Side-chain swaps in a minibinder against an L,D-TPase domain protein

The target is the L,D-TPase catalytic domain-containing protein from Candidatus Yanofskybacteria.

Target sequence: MIRKYAIFGAICFSFLFAYSASASSAGEIAYSDDGKPLPVSDPAMGPQTAPIPPNALNLPKKIVVDLSTQSLSYYYGDQYKVGEFKISSGLPRTPTPVGTFQIQSKIPIKAYAGRNYYLPNTKWNLKITSAGHYIHGAYWHNNFGRPMSHGCVNVSYADMSSLYSFADVGTSVIIRR

Starting minibinder, 79 residues: QEPVLSEEEYRENLRAWLENAERARRRGDPEAVRNLLEGARYVLRQFAGQFGIDFADEFDFDFDDFTLEDLRRIVRKLQ

Backbone model:
Amino acid sequence: MIRKYAIFGAICFSFLFAYSASASSAGEIAYSDDGKPLPVSDPAMGPQTAPIPPNALNLPKKIVVDLSTQSLSYYYGDQYKVGEFKISSGLPRTPTPVGTFQIQSKIPIKAYAGRNYYLPNTKWNLKITSAGHYIHGAYWHNNFGRPMSHGCVNVSYADMSSLYSFADVGTSVIIRR
Amino acid sequence: QEPVLSEEEYRENLRAWLENAERARRRGDPEAVRNLLEGARYVLRQFAGQFGIDFADEFDFDFDDFTLEDLRRIVRKLQ
């Protein structure tokens, strides 16, 4: 059983802020726009994944975006899932690119602007293409699980803070259907 | 390439900005409200410029002091 990895000691000594920083990714209670809790698997709890052995923390990091399910999962190596949550990717006319990428830069705060939108002070931005596609937090909608963007991968602020802390420049990003 | 919006598409866009700002207000996120009002102000300027509308004069508000109540009034009148 994967949950028998209790020896990985993730709980032992650096656990506190990772879990307290992301109530929604640690057994999330997502809220609707009227303030009512949405049905979620694990709000404000520990990770939805098996505990991770200490030596797995040295494995290469990986982010997987599944456009068909509108979800993002992230891992140490190929099998040690750290977390998973719903995202919003590009609309059909402005699709999120499929392929294998690497995080090119981490930008704590940036603005996104177009002819008919301006989104200042957007937090936790991970650049994934030279053409300007990002994985980033989104404060302007709560429709995660549905395509909404002009090509970027939108993540709730609750989930993005944890993903941003996890990810490094050079972390692999796989975007698939 | 970003689309040029029709008048009705601008109205729908502004309704969405208001709805998102109201959601942010209800969840107690004043930073998000401020940022969304900045976005709504930007969209309103684009709308005004494209169709030659002087929203500030028509609704008696100041673009430099744009409030959630101003956005509510505008969206209500544009319905």

Every verdict on binding comes from assessing a predicted interface, so structures and outcomes alike are computed, not measured.

Problem. Gln46, in the binder's second helix, grazes the target's Arg115. What does Gln46→Lys do?

Solution. Computed binding goes down, and the starting design remains the running best. The mutant cannot be placed reliably on the target. A positive charge beside Arg115 may be repelled where a neutral amide is tolerated.

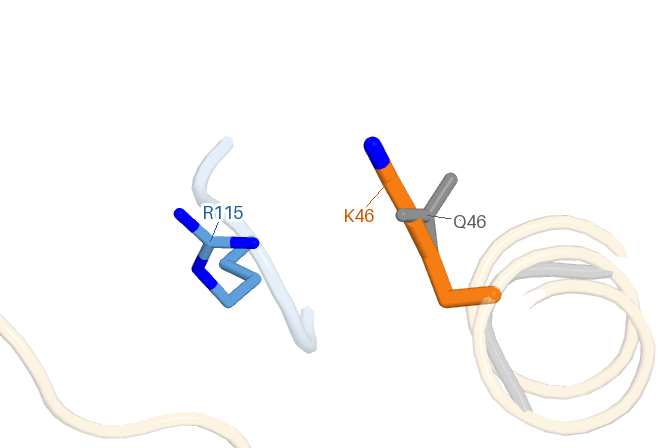
Gln46→Lys overlaid on the earlier pose near target Arg115, with the old side chain gray, the new one orange and the target's residues blue. Here and below, any dashes link polar atoms that lie close in one sampled model; only those that persist from model to model count as bonds in the text.

Problem. Arg27, in the binder's first helix, brushes target Tyr139. Tyr42, in the second, lies against target Tyr117 and Tyr118 and hydrogen-bonds to the backbone of Gly114. How do Arg27→Val and Tyr42→Asp fare together?

Solution. Predicted affinity falls sharply, and neither swap is kept. No dependable pose emerges. Trading a well-packed aromatic ring for a small charged group is a plausible cause, but the two effects cannot be separated.

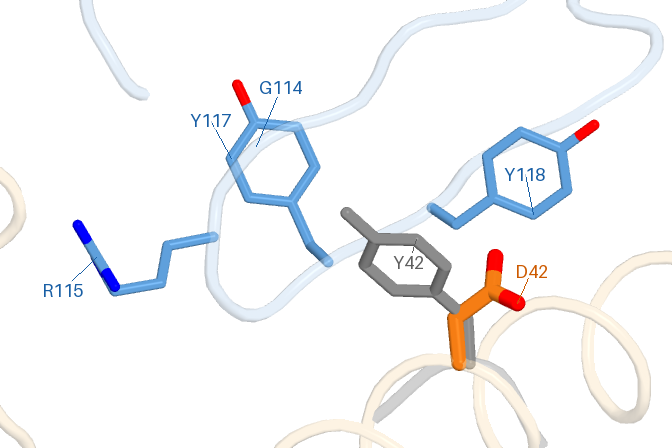
Tyr42→Asp overlaid on the earlier pose, with target Gly114, Arg115, Tyr117 and Tyr118.

Problem. Val4, in the binder's opening loop, rests against target Arg115. What follows from Val4→Pro?

Solution. The mutant outperforms the start in silico and becomes the running best. The binder shifts, Pro4 only skims Arg115, and binder Glu2 loses its packing with target Gly114 and its hydrogen bond to Tyr117. These contacts do not explain the gain, though proline may help by stiffening the loop.

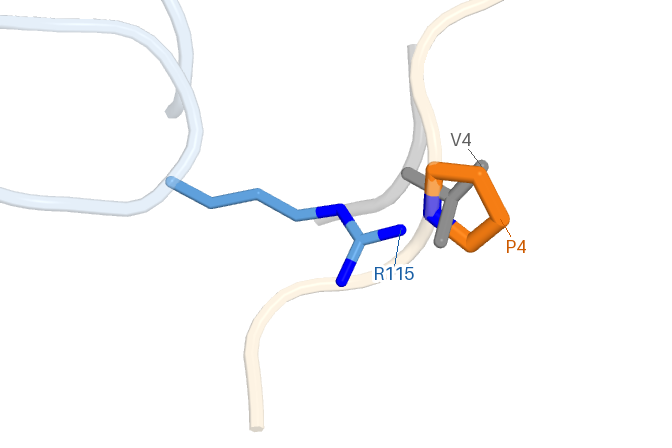
Val4→Pro beside target Arg115, with the old binder overlaid on the new pose.

Problem. Leu36, in the binder's second helix, nestles against target Tyr139 and Trp140. How does this aromatic patch receive Leu36→Phe?

Solution. Predicted affinity falls, so leucine stays. The mutant's placement is uncertain. A larger, rigid ring may fit poorly where a branched aliphatic chain sits comfortably.

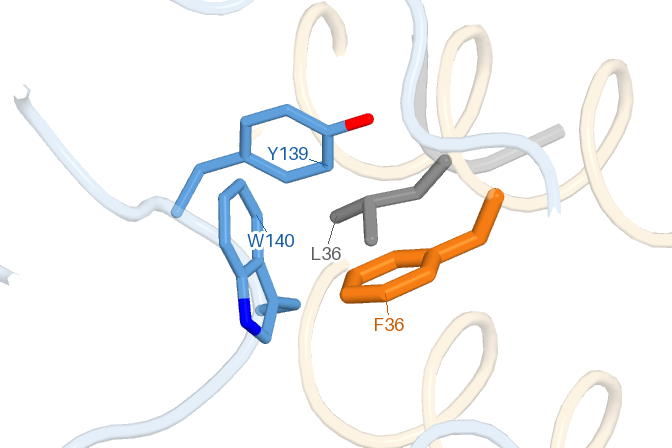
Leu36→Phe with target Tyr139 and Trp140.

Problem. Ala16, in the binder's first helix, makes no consistent contact with the target. Does Ala16→Ser matter?

Solution. This mutant underperforms the running best in silico and is dropped. In an altered pose, Ser16 grazes target Leu16 and binder Glu38 gains packing against target Pro120. The contacts leave the loss unexplained; serine's weaker preference for helices may contribute.

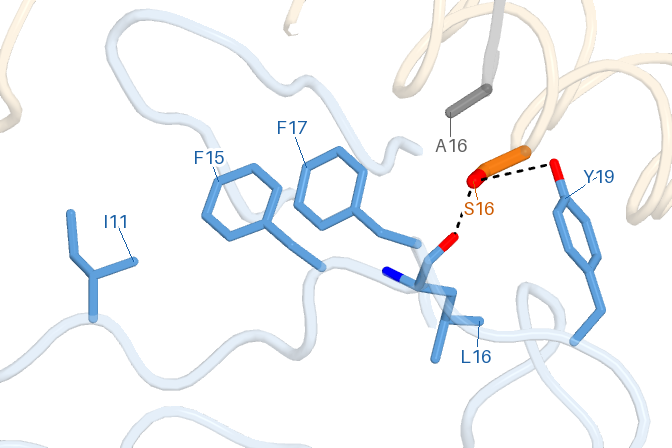
Ala16→Ser with target Ile11, Phe15, Leu16, Phe17 and Tyr19.

Problem. In the binder's first helix, Asn13 lightly contacts target Ala10 and Asn116, while Asn20 hydrogen-bonds to the backbone of target Trp140. What comes of Asn13→Thr with Asn20→Met?

Solution. Computed binding goes up, and both swaps join Pro4 in the running best. Thr13 brushes Asn116, Met20 lies against Trp140, and the shifted pose brings binder Glu38 onto target Pro120. Flexible, nonpolar methionine plausibly suits the tryptophan, although neither swap can take the credit alone.

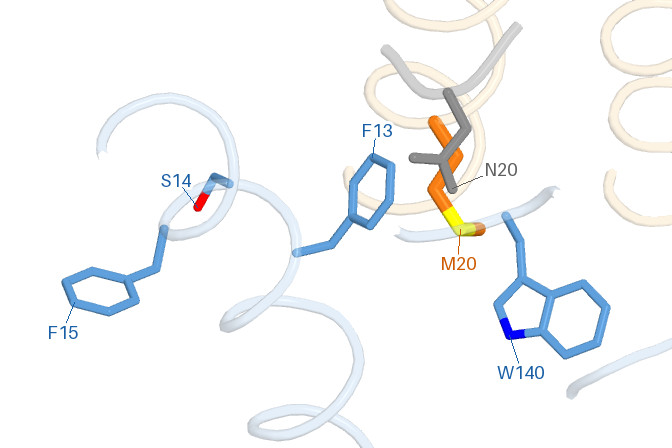
Asn20→Met with target Phe13, Ser14, Phe15 and Trp140.

Problem. Glu38, in the binder's second helix, now leans on target Pro120. What happens when Glu38→Leu removes its charge?

Solution. Predicted affinity is essentially unchanged, and the running best keeps glutamate. The pose moves, but leucine also rests on Pro120. This contact probably relies on side-chain carbons, which either residue supplies.

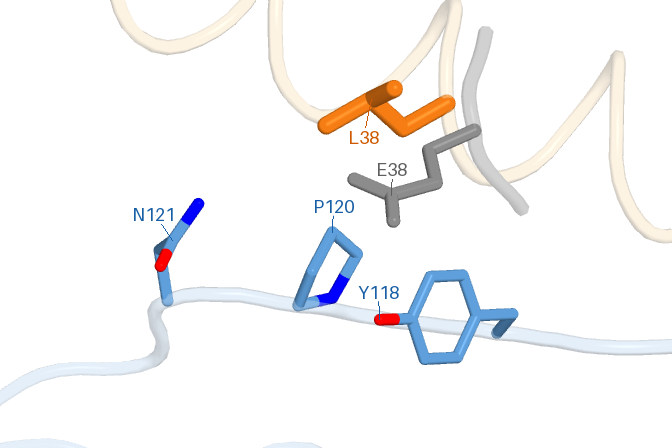
Glu38→Leu with target Tyr118, Pro120 and Asn121.

Problem. Gly39, in the binder's second helix, just reaches target Tyr118. What is the effect of adding a side chain through Gly39→Glu?

Solution. Computed binding goes down steeply, and glycine stays. The mutant finds no convincing position on the target. The helix may pass too close to the surface here to admit a long, charged side chain.

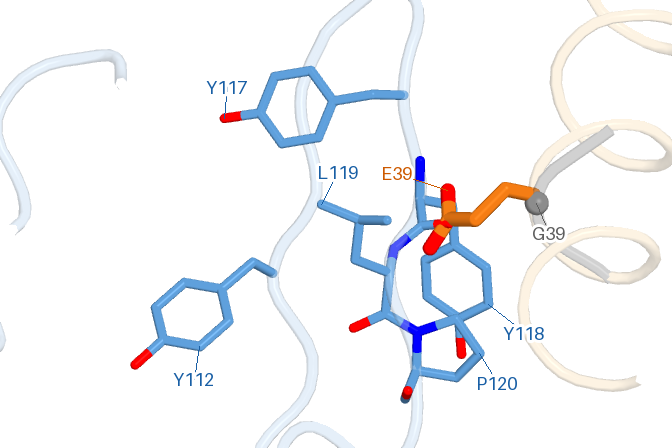
Gly39→Glu overlaid on the earlier pose, with target Tyr112 and Tyr117 through Pro120.

Problem. Trp17, in the binder's first helix, lies across target Tyr117 and Leu119. How does Trp17→Leu compare?

Solution. It underperforms by a wide margin in silico and is discarded. Its pose is too uncertain to read. Leucine is also hydrophobic, so the likely loss is the breadth and reach of the indole ring.

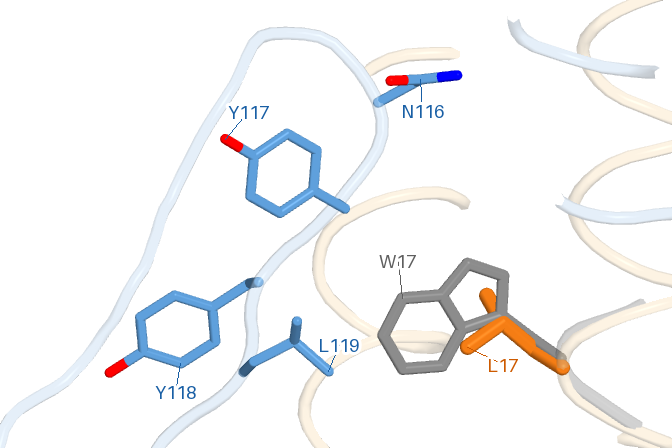
Trp17→Leu overlaid on the earlier pose, with target Asn116 through Leu119.

Problem. Return to binder Glu38, resting on target Pro120. What if Glu38→Lys reverses its charge?

Solution. Predicted affinity falls a long way, so glutamate again stays. No trustworthy pose results. Since neutral leucine is tolerated, the trouble probably lies in the added positive charge, perhaps because target Lys123 is on the same stretch of chain as Pro120.

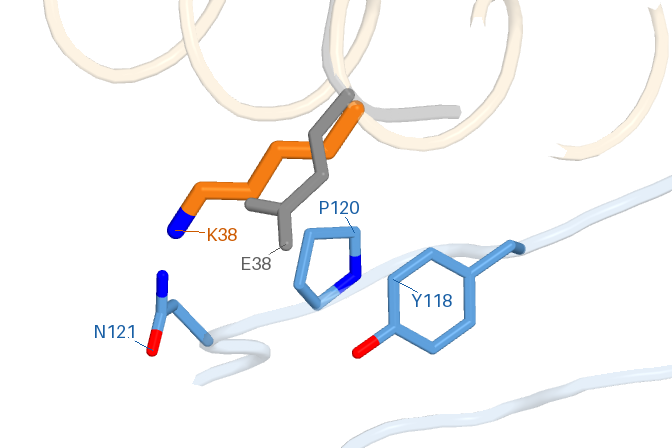
Glu38→Lys overlaid on the earlier pose, with target Tyr118, Pro120 and Asn121.

Problem. Binder Arg27 now hydrogen-bonds to the backbone of target Tyr139. Asn35, in the binder's second helix, sits against target Pro120 and Tyr139 and hydrogen-bonds to Asn121. What do Arg27→Tyr and Asn35→His do together?

Solution. Computed binding goes far down, and both swaps are rejected. With the binder repositioned, Tyr27 only skims target Asn142, while His35 contacts Pro120, Asn121 and Tyr139. Both hydrogen bonds are gone, which may explain the loss, but each swap's share is unknown.

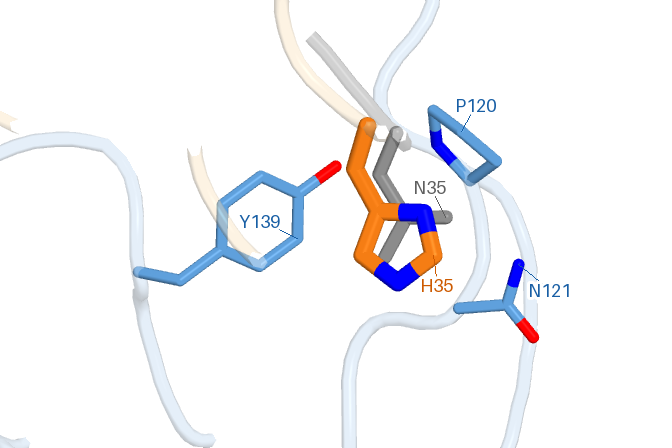
Asn35→His with target Pro120, Asn121 and Tyr139.

Problem. Ala32, in the binder's second helix, sits against target Tyr139. Where does Ala32→Leu lead?

Solution. The mutant heavily underperforms in silico, so alanine remains. Leu32 still meets Tyr139, but the pose changes. Binder Pro4 and Met20 gain packing with target Arg115 and His141, respectively. Meanwhile, binder Trp17 leaves target Tyr117, Arg27 loses its hydrogen bond to Tyr139, and binder Glu31 loses its salt bridge to target Lys123. Extra bulk seems to lever the binder away from more valuable contacts.

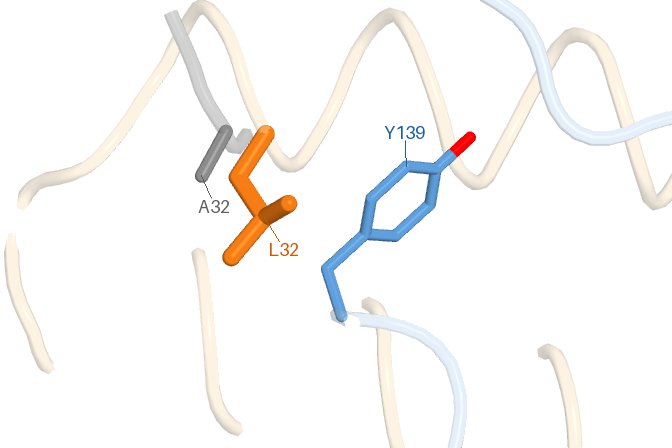
Ala32→Leu with target Tyr139.

Problem. Glu9, in the binder's first helix, has no lasting contact with the target. What should we expect from Glu9→Ile?

Solution. Predicted affinity falls greatly, and the swap is dropped. The complex has no reliable arrangement, and the contacts at this stage offer no explanation. Glutamate might support the helix or attract positive target residues from a distance.

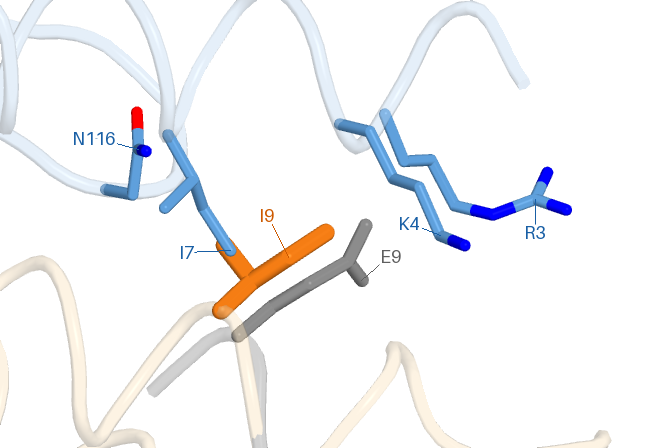
Glu9→Ile overlaid on the earlier pose, with target Arg3, Lys4, Ile7 and Asn116.

Problem. Val43, in the binder's second helix, makes glancing contact with target Asn116 and Tyr117. How does Val43→Leu fare?

Solution. Predicted affinity rises, making this mutant the running best. Leu43 settles against Tyr117. As the pose adjusts, binder Glu38 gains a hydrogen bond to target Asn121. Binder Asn35 and Leu36 lose their packing with target Pro120 and Trp140, respectively, and binder Tyr42 loses its hydrogen bond to target Gly114. Leucine's longer reach and greater preference for helices may outweigh those losses.

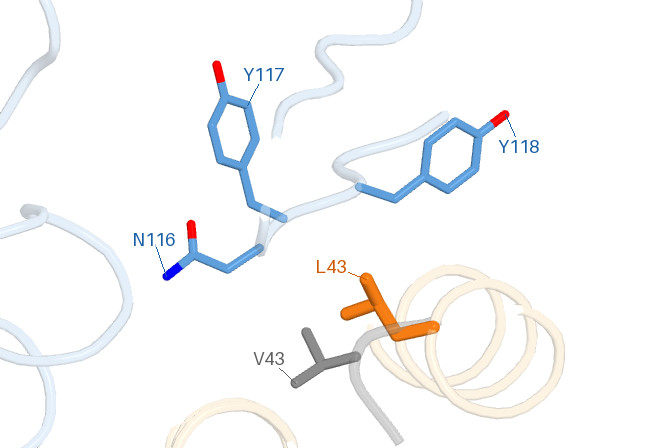
Val43→Leu with target Asn116, Tyr117 and Tyr118.

Problem. Thr13, in the binder's first helix, now rests against target Asn116. What difference does removing a methyl group by Thr13→Ser make?

Solution. Computed binding goes down, and threonine is retained. The pose shifts and serine only brushes Asn116, suggesting that the methyl group provides useful packing.

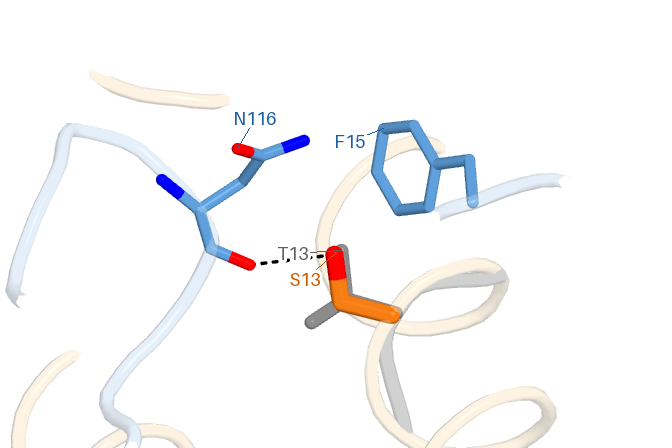
Thr13→Ser with target Phe15 and Asn116, the old binder overlaid on the new pose.

Problem. Arg23, in the binder's first helix, lies against target Leu16, and binder Gly39 grazes target Tyr118 and Pro120. What results from Arg23→Tyr with Gly39→Ser?

Solution. In silico, the pair underperforms severely and is not kept. In a shifted pose, Tyr23 packs against and hydrogen-bonds to target Asn142, while Ser39 contacts Tyr118 and hydrogen-bonds to its backbone. Binder Glu38 loses its bond to target Asn121. The added contacts do not account for the decline. Crowding at position 39 would fit Gly39→Glu too, but the swap at 23 could also be responsible.

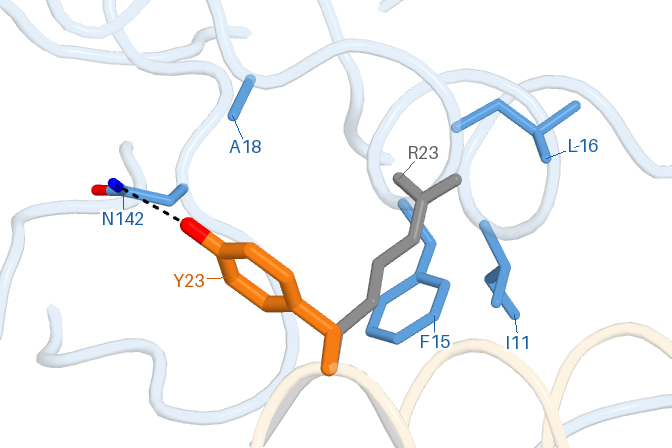
Arg23→Tyr with target Ile11, Phe15, Leu16, Ala18 and Asn142.

The best design overall carries Val4→Pro, Asn13→Thr, Asn20→Met and Val43→Leu. It far outperforms the start in silico, and its interface is predicted with confidence.

Final sequence: QEPPLSEEEYRETLRAWLEMAERARRRGDPEAVRNLLEGARYLLRQFAGQFGIDFADEFDFDFDDFTLEDLRRIVRKLQ

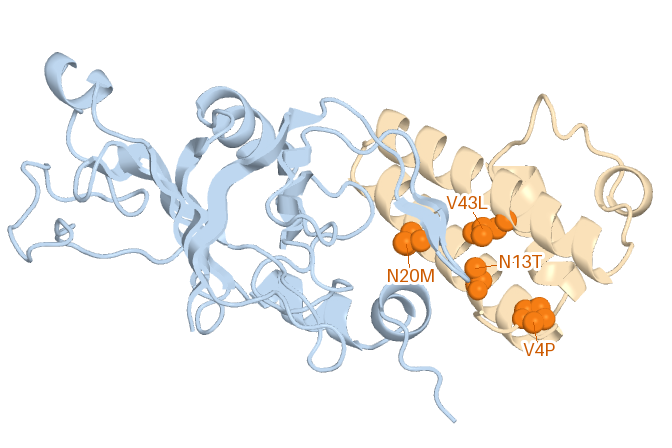
The whole final complex, with the target pale blue, the binder pale orange and the side chains that differ from the start as orange spheres.

What, then, does this target want? The predictions favor nonpolar cover for its Tyr117 to Pro120 stretch and its Tyr139 and Trp140 pair. On the binder, that means a broad aromatic ring at 17, leucine at 36 and 43, and a small alanine at 32. Binder Tyr42 against target Tyr118, and binder Met20 against target Ile7 and Trp140, fit this pattern, though neither is tested alone. Proline is favored over valine at binder position 4, and threonine over serine at 13.

Polar contacts complete the modelled interface. The binder's Pro3 and Pro4 backbones hydrogen-bond to target Arg115, which also forms a salt bridge with binder Glu9, a possible clue to that glutamate's value. Binder Glu31 pairs with target Lys123, binder Arg27 bonds to the backbone of target Tyr139, and binder Asn35 and Glu38 bond to target Asn121.

The predictions disfavor lysine at binder positions 38 and 46, extra bulk at 32, 36 and probably 39, leucine at 17, serine at 16 and isoleucine at 9. They favor a longer side chain where there appears to be room, as at 43, and small ones where the helix already lies close to the target.